Scientist: The target is a bacterial DNA/RNA non-specific endonuclease, with this sequence: MPYDPEFIAGHVISLPTPNERVMALAFEGDYIHHSRHSLLFNEERGFAFVSAHNIDGTTLPSAQYTRRNFKNDPIIQPKSLQVDRNRGYRESEDHGFGPNPWDQGHLARRKSLSWGDEAEARIAERESDLWSNIAPQHENLHDDAWGKIEDWMLERVENDGPRACVFTGPVFTEDDPEHKNGPEEDPIRIPAGFWKVISIELTGTMRSAGFLVWQRDYDSEEPLPFAPVLEQVRLTTIEVLTGLTFPALRRFDPLLFHRQTPQRARSISRSREIVRRHMVMPLSSSSVTIPGLDEDLLIEATSPGTAAITSKRDIVL

The starting design is a 66-residue minibinder: SLEETKKKIAEYFVKEVKEQFGNKNFNYKIFIRIIQLDKDKKEIGYKLGLLRIHVKTGKTKWTDLN

Where does it sit?

Colleague: The binder's first strand pairs, backbone to backbone, with the target's stretch from Asp296 to Thr302. Its helix lies against the target's Val288, Ile290 and Leu293. Every structure and outcome here is a computed prediction, with nothing measured. Each mutant is compared with the best design so far, the reference.

Scientist: What does Phe31Tyr, in the binder's first strand, do to complex formation?

Colleague: Complex formation is predicted to be favoured, so this mutant becomes the reference. Phenylalanine rests against the target's Thr237, Leu241, Thr302 and Pro304. Tyrosine keeps Thr237, Pro304 and the backbone hydrogen bond with Thr302, and trades Leu241 for Trp214. The pose shifts, bringing the binder's Tyr28 and Lys29 to the target's Ser303, and its Asn66 to Thr173. A ring with a polar tip seems to suit this spot, though the repositioning may contribute.

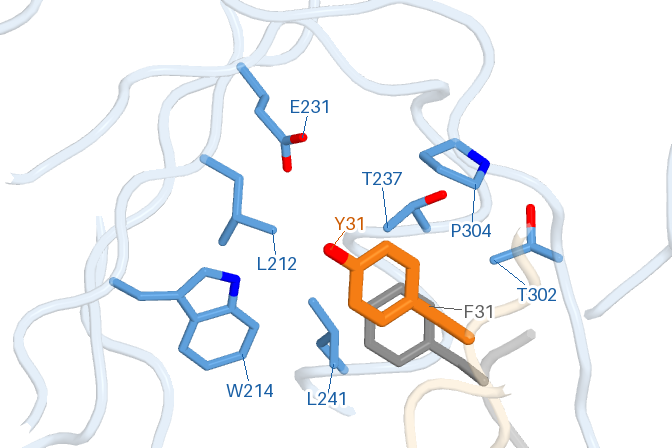
Phe31Tyr near the target's Trp214, Thr237, Leu241 and Pro304, with the old side chain gray, the new one orange and target residues blue. In every panel, a dashed line is a polar contact in that particular model; the discussion ignores those that don't recur across predictions.

Scientist: What's the verdict on Leu48Asp, in the second strand?

Colleague: Unfavourable: weaker predicted binding. Leucine only grazes the target's Phe172, Thr173, Val240 and Leu241, and aspartate makes no lasting contact. The binder moves, its Tyr46 leaving the target's Arg21 and its Asn66 leaving Thr173. A short, charged side chain probably fits poorly beside this largely hydrophobic patch.

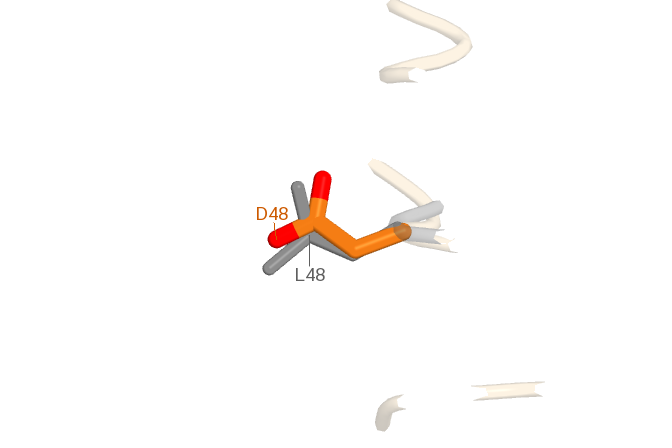
Leu48Asp, with the old binder laid onto the new pose and no target residue near enough to draw.

Scientist: What's the likely effect of Leu37Asn, in the first strand?

Colleague: Likely a large loss in binding. Leucine lies against the target's Asp296 and shares a backbone hydrogen bond with it. The mutant cannot be placed with confidence, so there are no new contacts to read. Asparagine could form the same backbone bond, but it is more polar and less suited to strands, which may loosen this end of the pairing.

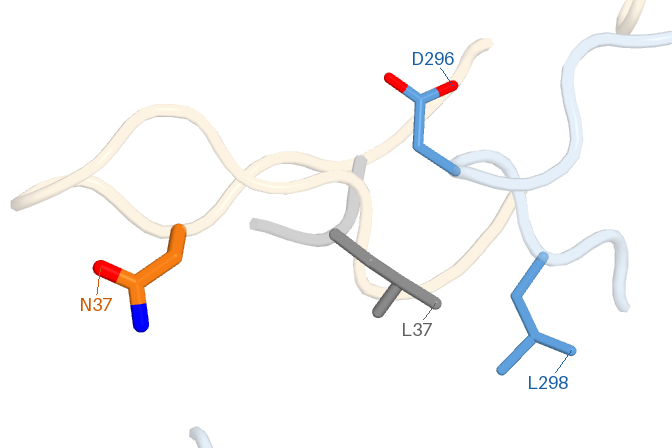
Leu37Asn laid onto the reference pose, beside the target's Asp296 and Leu298.

Scientist: Is Tyr31Arg likely to make the binder stickier?

Colleague: No, likely far less sticky, and no reliable pose emerges. The swap replaces the ring that sits against the target's Trp214, Thr237 and Pro304 with a flexible, charged chain. Since both phenylalanine and tyrosine settle there, I infer that the position wants a flat aromatic surface.

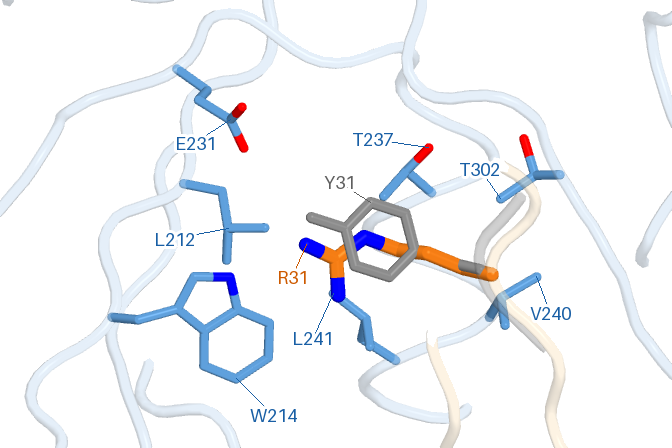
Tyr31Arg laid onto the reference pose, with the target's Trp214, Glu231, Thr237 and Leu241 among the residues drawn.

Scientist: How would you characterise Leu65Gln, near the binder's C-terminus?

Colleague: Severely impaired binding, by prediction. Leucine brushes the target's Thr173, Asp175, Trp214, Arg216 and Leu241. Glutamine instead touches Tyr218 and forms a hydrogen bond from its backbone to Thr173. That new bond evidently doesn't compensate, perhaps because even loose hydrophobic cover over Trp214 and Leu241 is worth more.

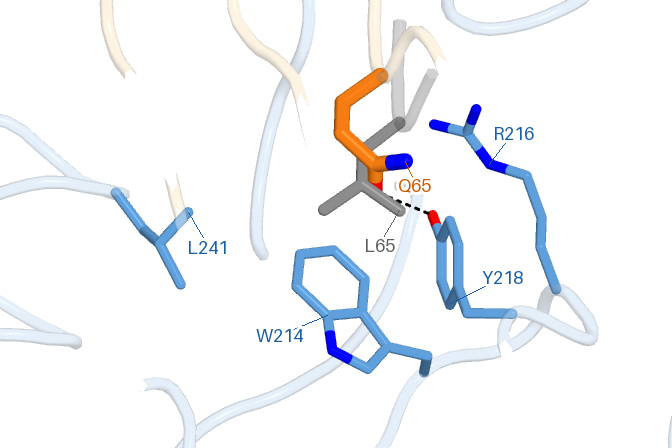
Leu65Gln amid the target's Trp214, Arg216, Tyr218 and Leu241.

Scientist: Does Thr5Ile, in the binder's helix, weaken the interaction?

Colleague: No, the predicted interaction is essentially unaffected, and the reference keeps threonine. Both side chains nestle against the target's Leu293 and Leu297, and elsewhere the binder's Gln20 picks up Met279. Both are branched near the backbone, so threonine may already supply the shape this spot can use.

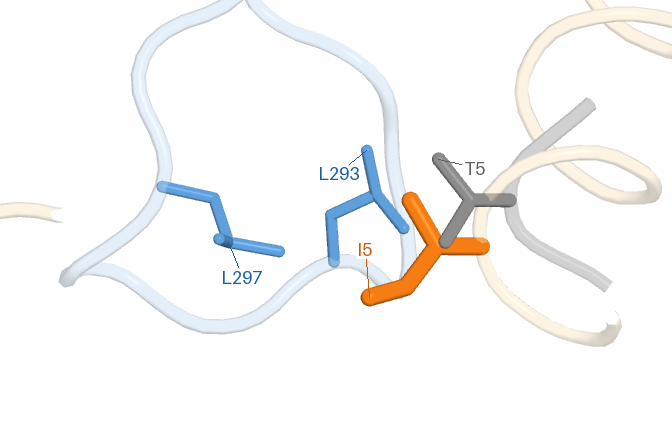
Thr5Ile next to the target's Leu293 and Leu297.

Scientist: What do you expect of Leu48Glu?

Colleague: Complex formation is predicted to be disfavoured. Glutamate is longer than aspartate, but of leucine's light contacts it retains only the target's Val240. The pose changes, and the binder's Lys29, Tyr46 and Asn66 lose their contacts with Ser303, Arg21 and Thr173, respectively. Extra reach doesn't appear to make a negative charge welcome here.

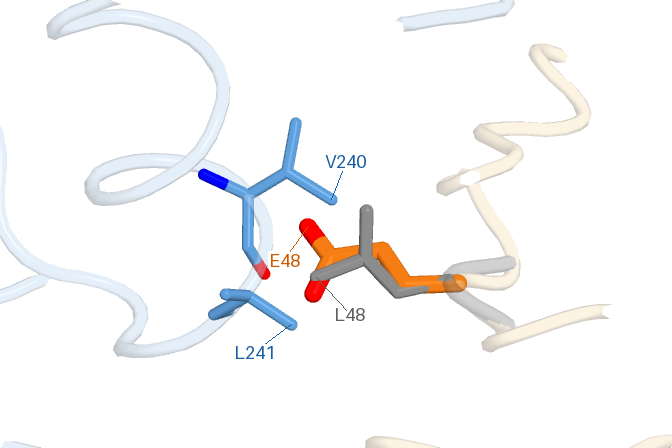
Leu48Glu by the target's Val240 and Leu241, with the old binder laid onto the new pose.

Scientist: And the verdict on Leu48Tyr?

Colleague: Unfavourable, with weaker binding expected. Tyrosine makes fuller contact with the target's Val240 and Leu241 than leucine does, and the binder's Leu50 and Leu65 gain packing too. Yet the pose shifts, and the binder's Tyr46 and Asn66 again let go of Arg21 and Thr173. Charge therefore can't be the whole story. Leucine's modest size and nonpolar character together may let the surrounding contacts form.

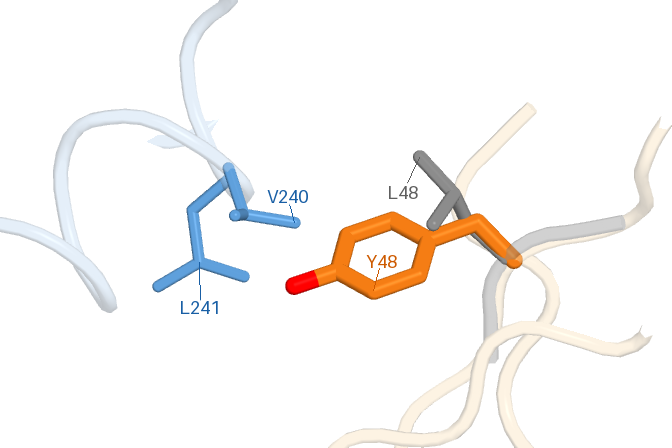
Leu48Tyr by the target's Val240 and Leu241, with the old binder laid onto the new pose.

Scientist: What's the likely effect of Trp62Tyr, in the third strand?

Colleague: Likely a gain in binding, and this becomes the reference. Neither ring holds a steady contact with the target, so local contacts don't explain it. Elsewhere, the binder's Lys61 forms a salt bridge with the target's Asp219, its Tyr31 reaches Leu212, and its Tyr28 meets Met281. The smaller ring may help indirectly, by letting the binder's sheet settle differently.

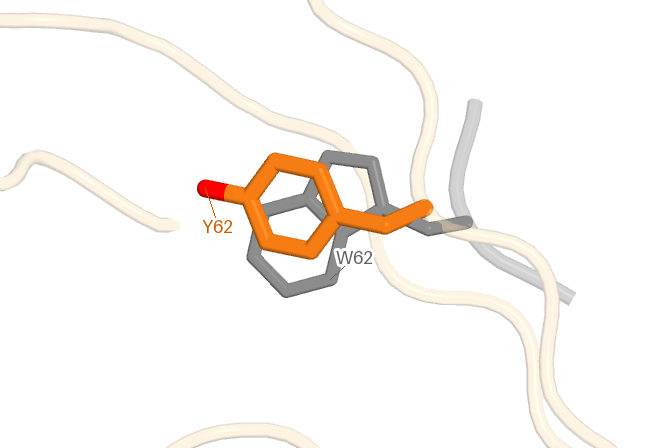
Trp62Tyr, with no target residue close enough to be drawn.

Scientist: Would Arg52Ile, in the second strand, make it stickier?

Colleague: No, likely less sticky. Arginine forms a salt bridge with the target's Asp219, whereas isoleucine finds no stable partner. The binder's Thr5, Tyr28 and Tyr31 also lose their contacts with Leu297, Met281 and Leu212, respectively. Positive charge may be useful near this acidic stretch, but with so much changing I can't single out the bridge.

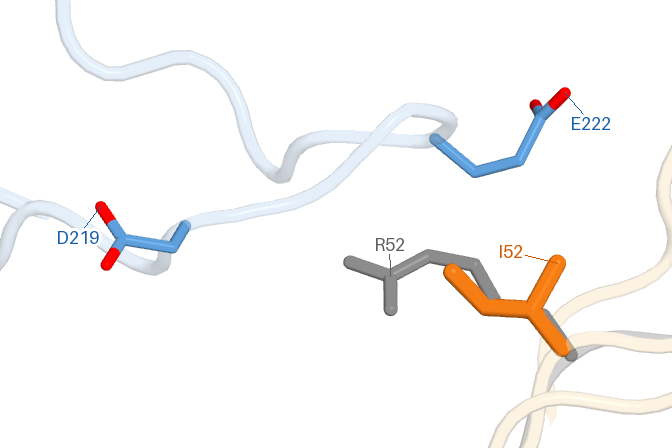
Arg52Ile near the target's Asp219 and Glu222.

Scientist: Characterise Asn66Ser, at the binder's C-terminus.

Colleague: Improved binding is predicted, and serine is carried into the reference. Asparagine leans on the target's Thr173 and Glu174, while serine makes a backbone-to-backbone hydrogen bond with Asp175. The binder's Tyr46 also bonds to the backbone of Phe172, its Glu43 meets Arg21, and its Arg33 meets Val240. A smaller side chain plausibly lets the tail lie closer along the target's loop.

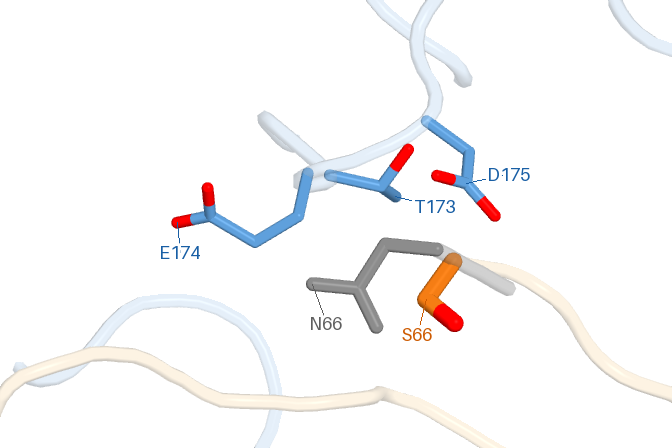
Asn66Ser alongside the target's Thr173, Glu174 and Asp175.

Scientist: Does Gly45Glu, in the second strand, weaken the interaction?

Colleague: No, it is predicted to be about the same, so glycine stays. Glycine has only a glancing contact with the target's Arg21, and glutamate ends up near the like-charged Glu174. One might expect a penalty, but any repulsion seems mild or offset.

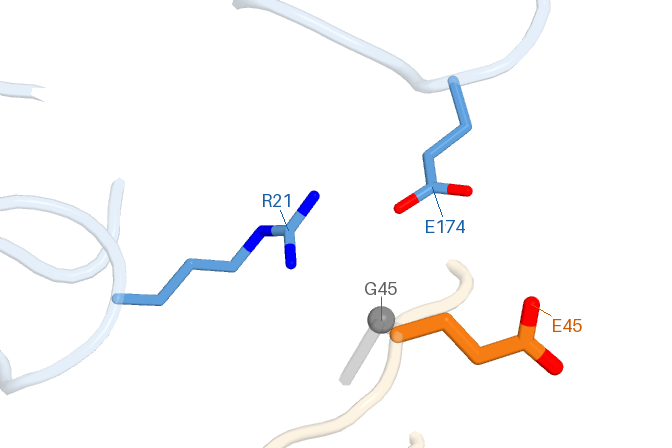
Gly45Glu with the target's Arg21 and Glu174.

Scientist: What happens to complex formation with Tyr28Glu, in the first strand?

Colleague: It is predicted to be favoured, making this the new reference. Tyrosine bonds to the backbone of the target's Met281 and rests on Ser303. Glutamate hydrogen-bonds to His278, Ser303 and the backbone of Met279, while lying against His278 and Met279. Its carboxylate seems well matched to this cluster of hydrogen-bond donors, linking two target loops.

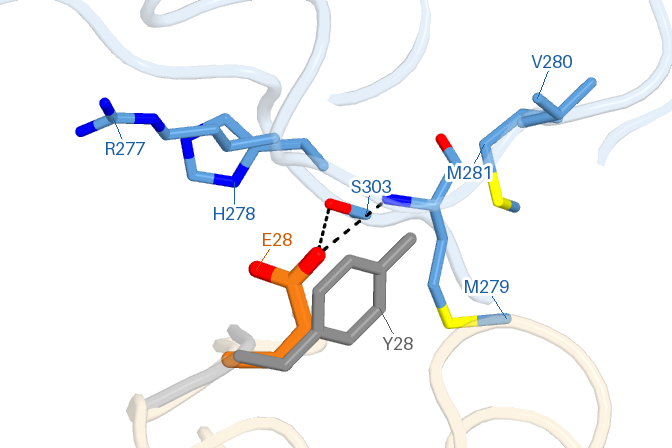
Tyr28Glu among the target's His278, Met279, Met281 and Ser303.

Scientist: What's the verdict on Leu48Glu in this reference?

Colleague: Strongly unfavourable: much weaker predicted binding. Leucine now sits properly against the target's Leu241, and the glutamate mutant has no trustworthy pose. The swap costs more than before, possibly because there is now firmer hydrophobic packing to lose.

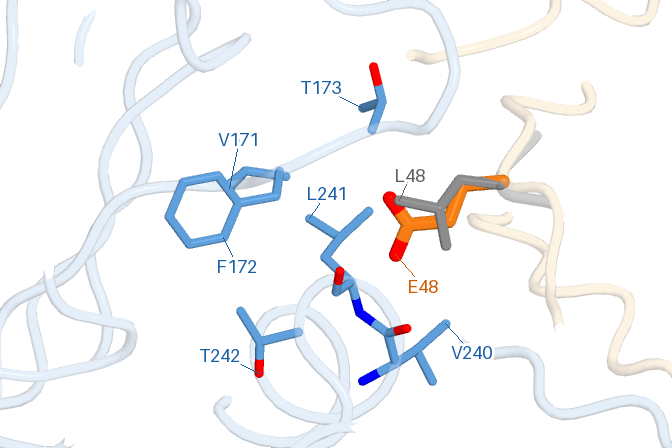
Leu48Glu laid onto the reference pose, near the target's Phe172, Val240 and Leu241.

Scientist: What's the likely effect of Arg52Met?

Colleague: Likely a loss in binding. Methionine just skims the target's Pro225, and the binder's Lys41 gains a hydrogen bond to the backbone of Glu295. Arginine has no steady target contact in this reference, so a broken salt bridge can't explain the loss. With both isoleucine and methionine faring worse, I suspect longer-range attraction or a role in the binder's own fold.

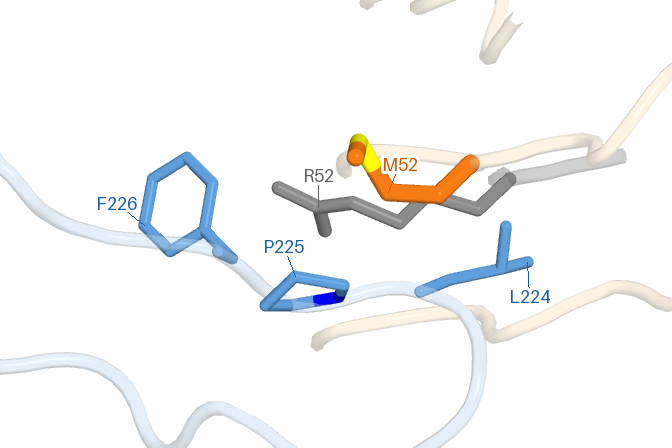
Arg52Met beside the target's Leu224, Pro225 and Phe226.

Scientist: Is Glu43Leu, in the loop between the first two strands, likely to be stickier?

Colleague: No, likely much less sticky. Both residues lie against the target's Arg21, but leucine offers no opposite charge. The binder's Arg33, Gln36 and Tyr46 lose hydrogen bonds to the backbones of Leu241, Asp296 and Phe172, respectively, although Arg33 gains a salt bridge with Glu300 and Gln36 touches Leu297. Glutamate may help position this loop and the strands around it.

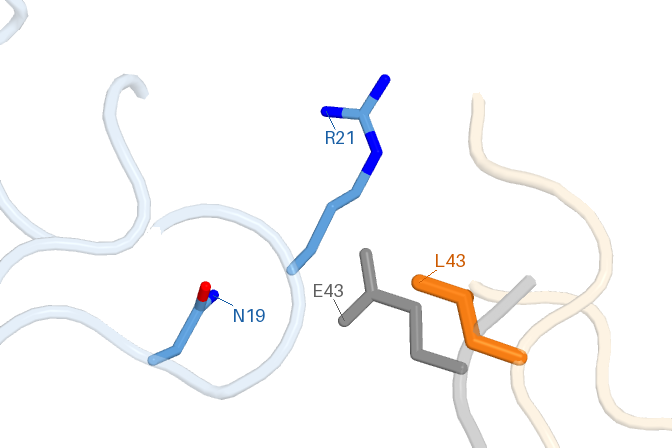
Glu43Leu near the target's Asn19 and Arg21.

Scientist: How would you characterise Lys41Ile, in the same loop?

Colleague: Greatly impaired predicted binding, with no dependable pose. Lysine is only in faint contact with the target's Glu295, which hardly explains so large a drop. Its charge may complement that acidic stretch, or a branched hydrophobic residue may suit the binder's turn poorly.

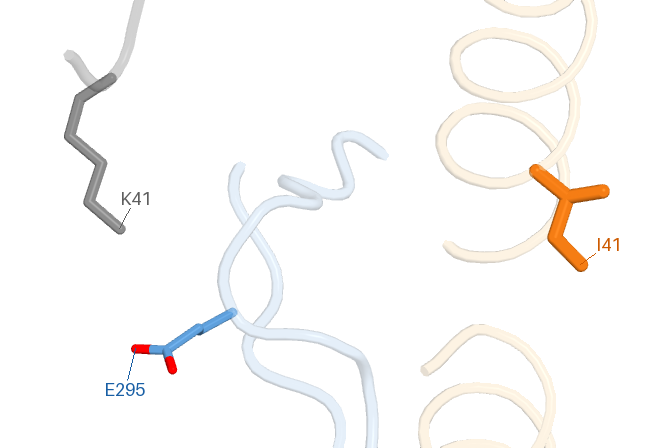
Lys41Ile laid onto the reference pose, by the target's Glu295.

Scientist: Which design comes out best overall?

Colleague: The one carrying Tyr28Glu + Phe31Tyr + Trp62Tyr + Asn66Ser. It is predicted to bind far better than the start, with a confidently modelled interface. Its sequence is: SLEETKKKIAEYFVKEVKEQFGNKNFNEKIYIRIIQLDKDKKEIGYKLGLLRIHVKTGKTKYTDLS

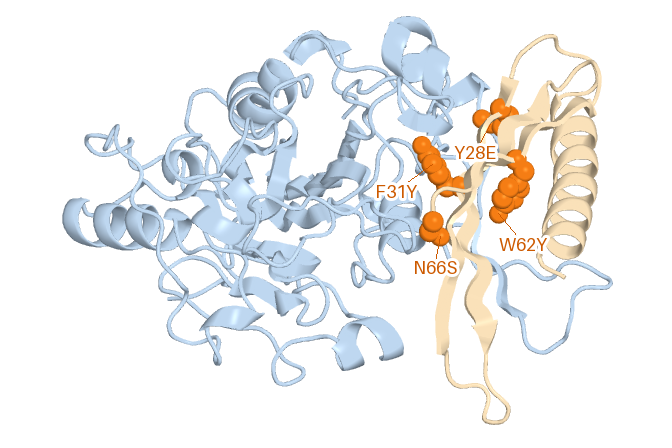
The final complex, with the target pale blue, the binder pale orange and the side chains that differ from the start as orange spheres.

Scientist: So what does this target want from a binder?

Colleague: The predictions favour a strand paired along the target's Asp296 to Thr302, through the backbones of the binder's Tyr31, Arg33, Ile35 and Leu37. Position 31 does best with tyrosine, which in the final model packs among the target's Trp214, Thr237, Leu241 and Pro304 and hydrogen-bonds to Trp214. The binder's helix adds packing, with Ile9, Tyr12 and Phe13 covering the target's Val288 and Ile290, and Val17 and Phe21 covering Met279, though these positions are untested.

Around that core, the predictions favour leucine at binder positions 37, 48 and 65, glutamate at 28 facing the target's His278 and Ser303, and a small serine at 66 beside Asp175. Tyrosine at 62 appears to help indirectly. They argue against arginine at 31, acidic or bulky residues at 48, and polar amides at 37 or 65. They also argue against hydrophobic replacements for the binder's Lys41, Glu43 and Arg52, even where those charged residues show little direct contact with the target.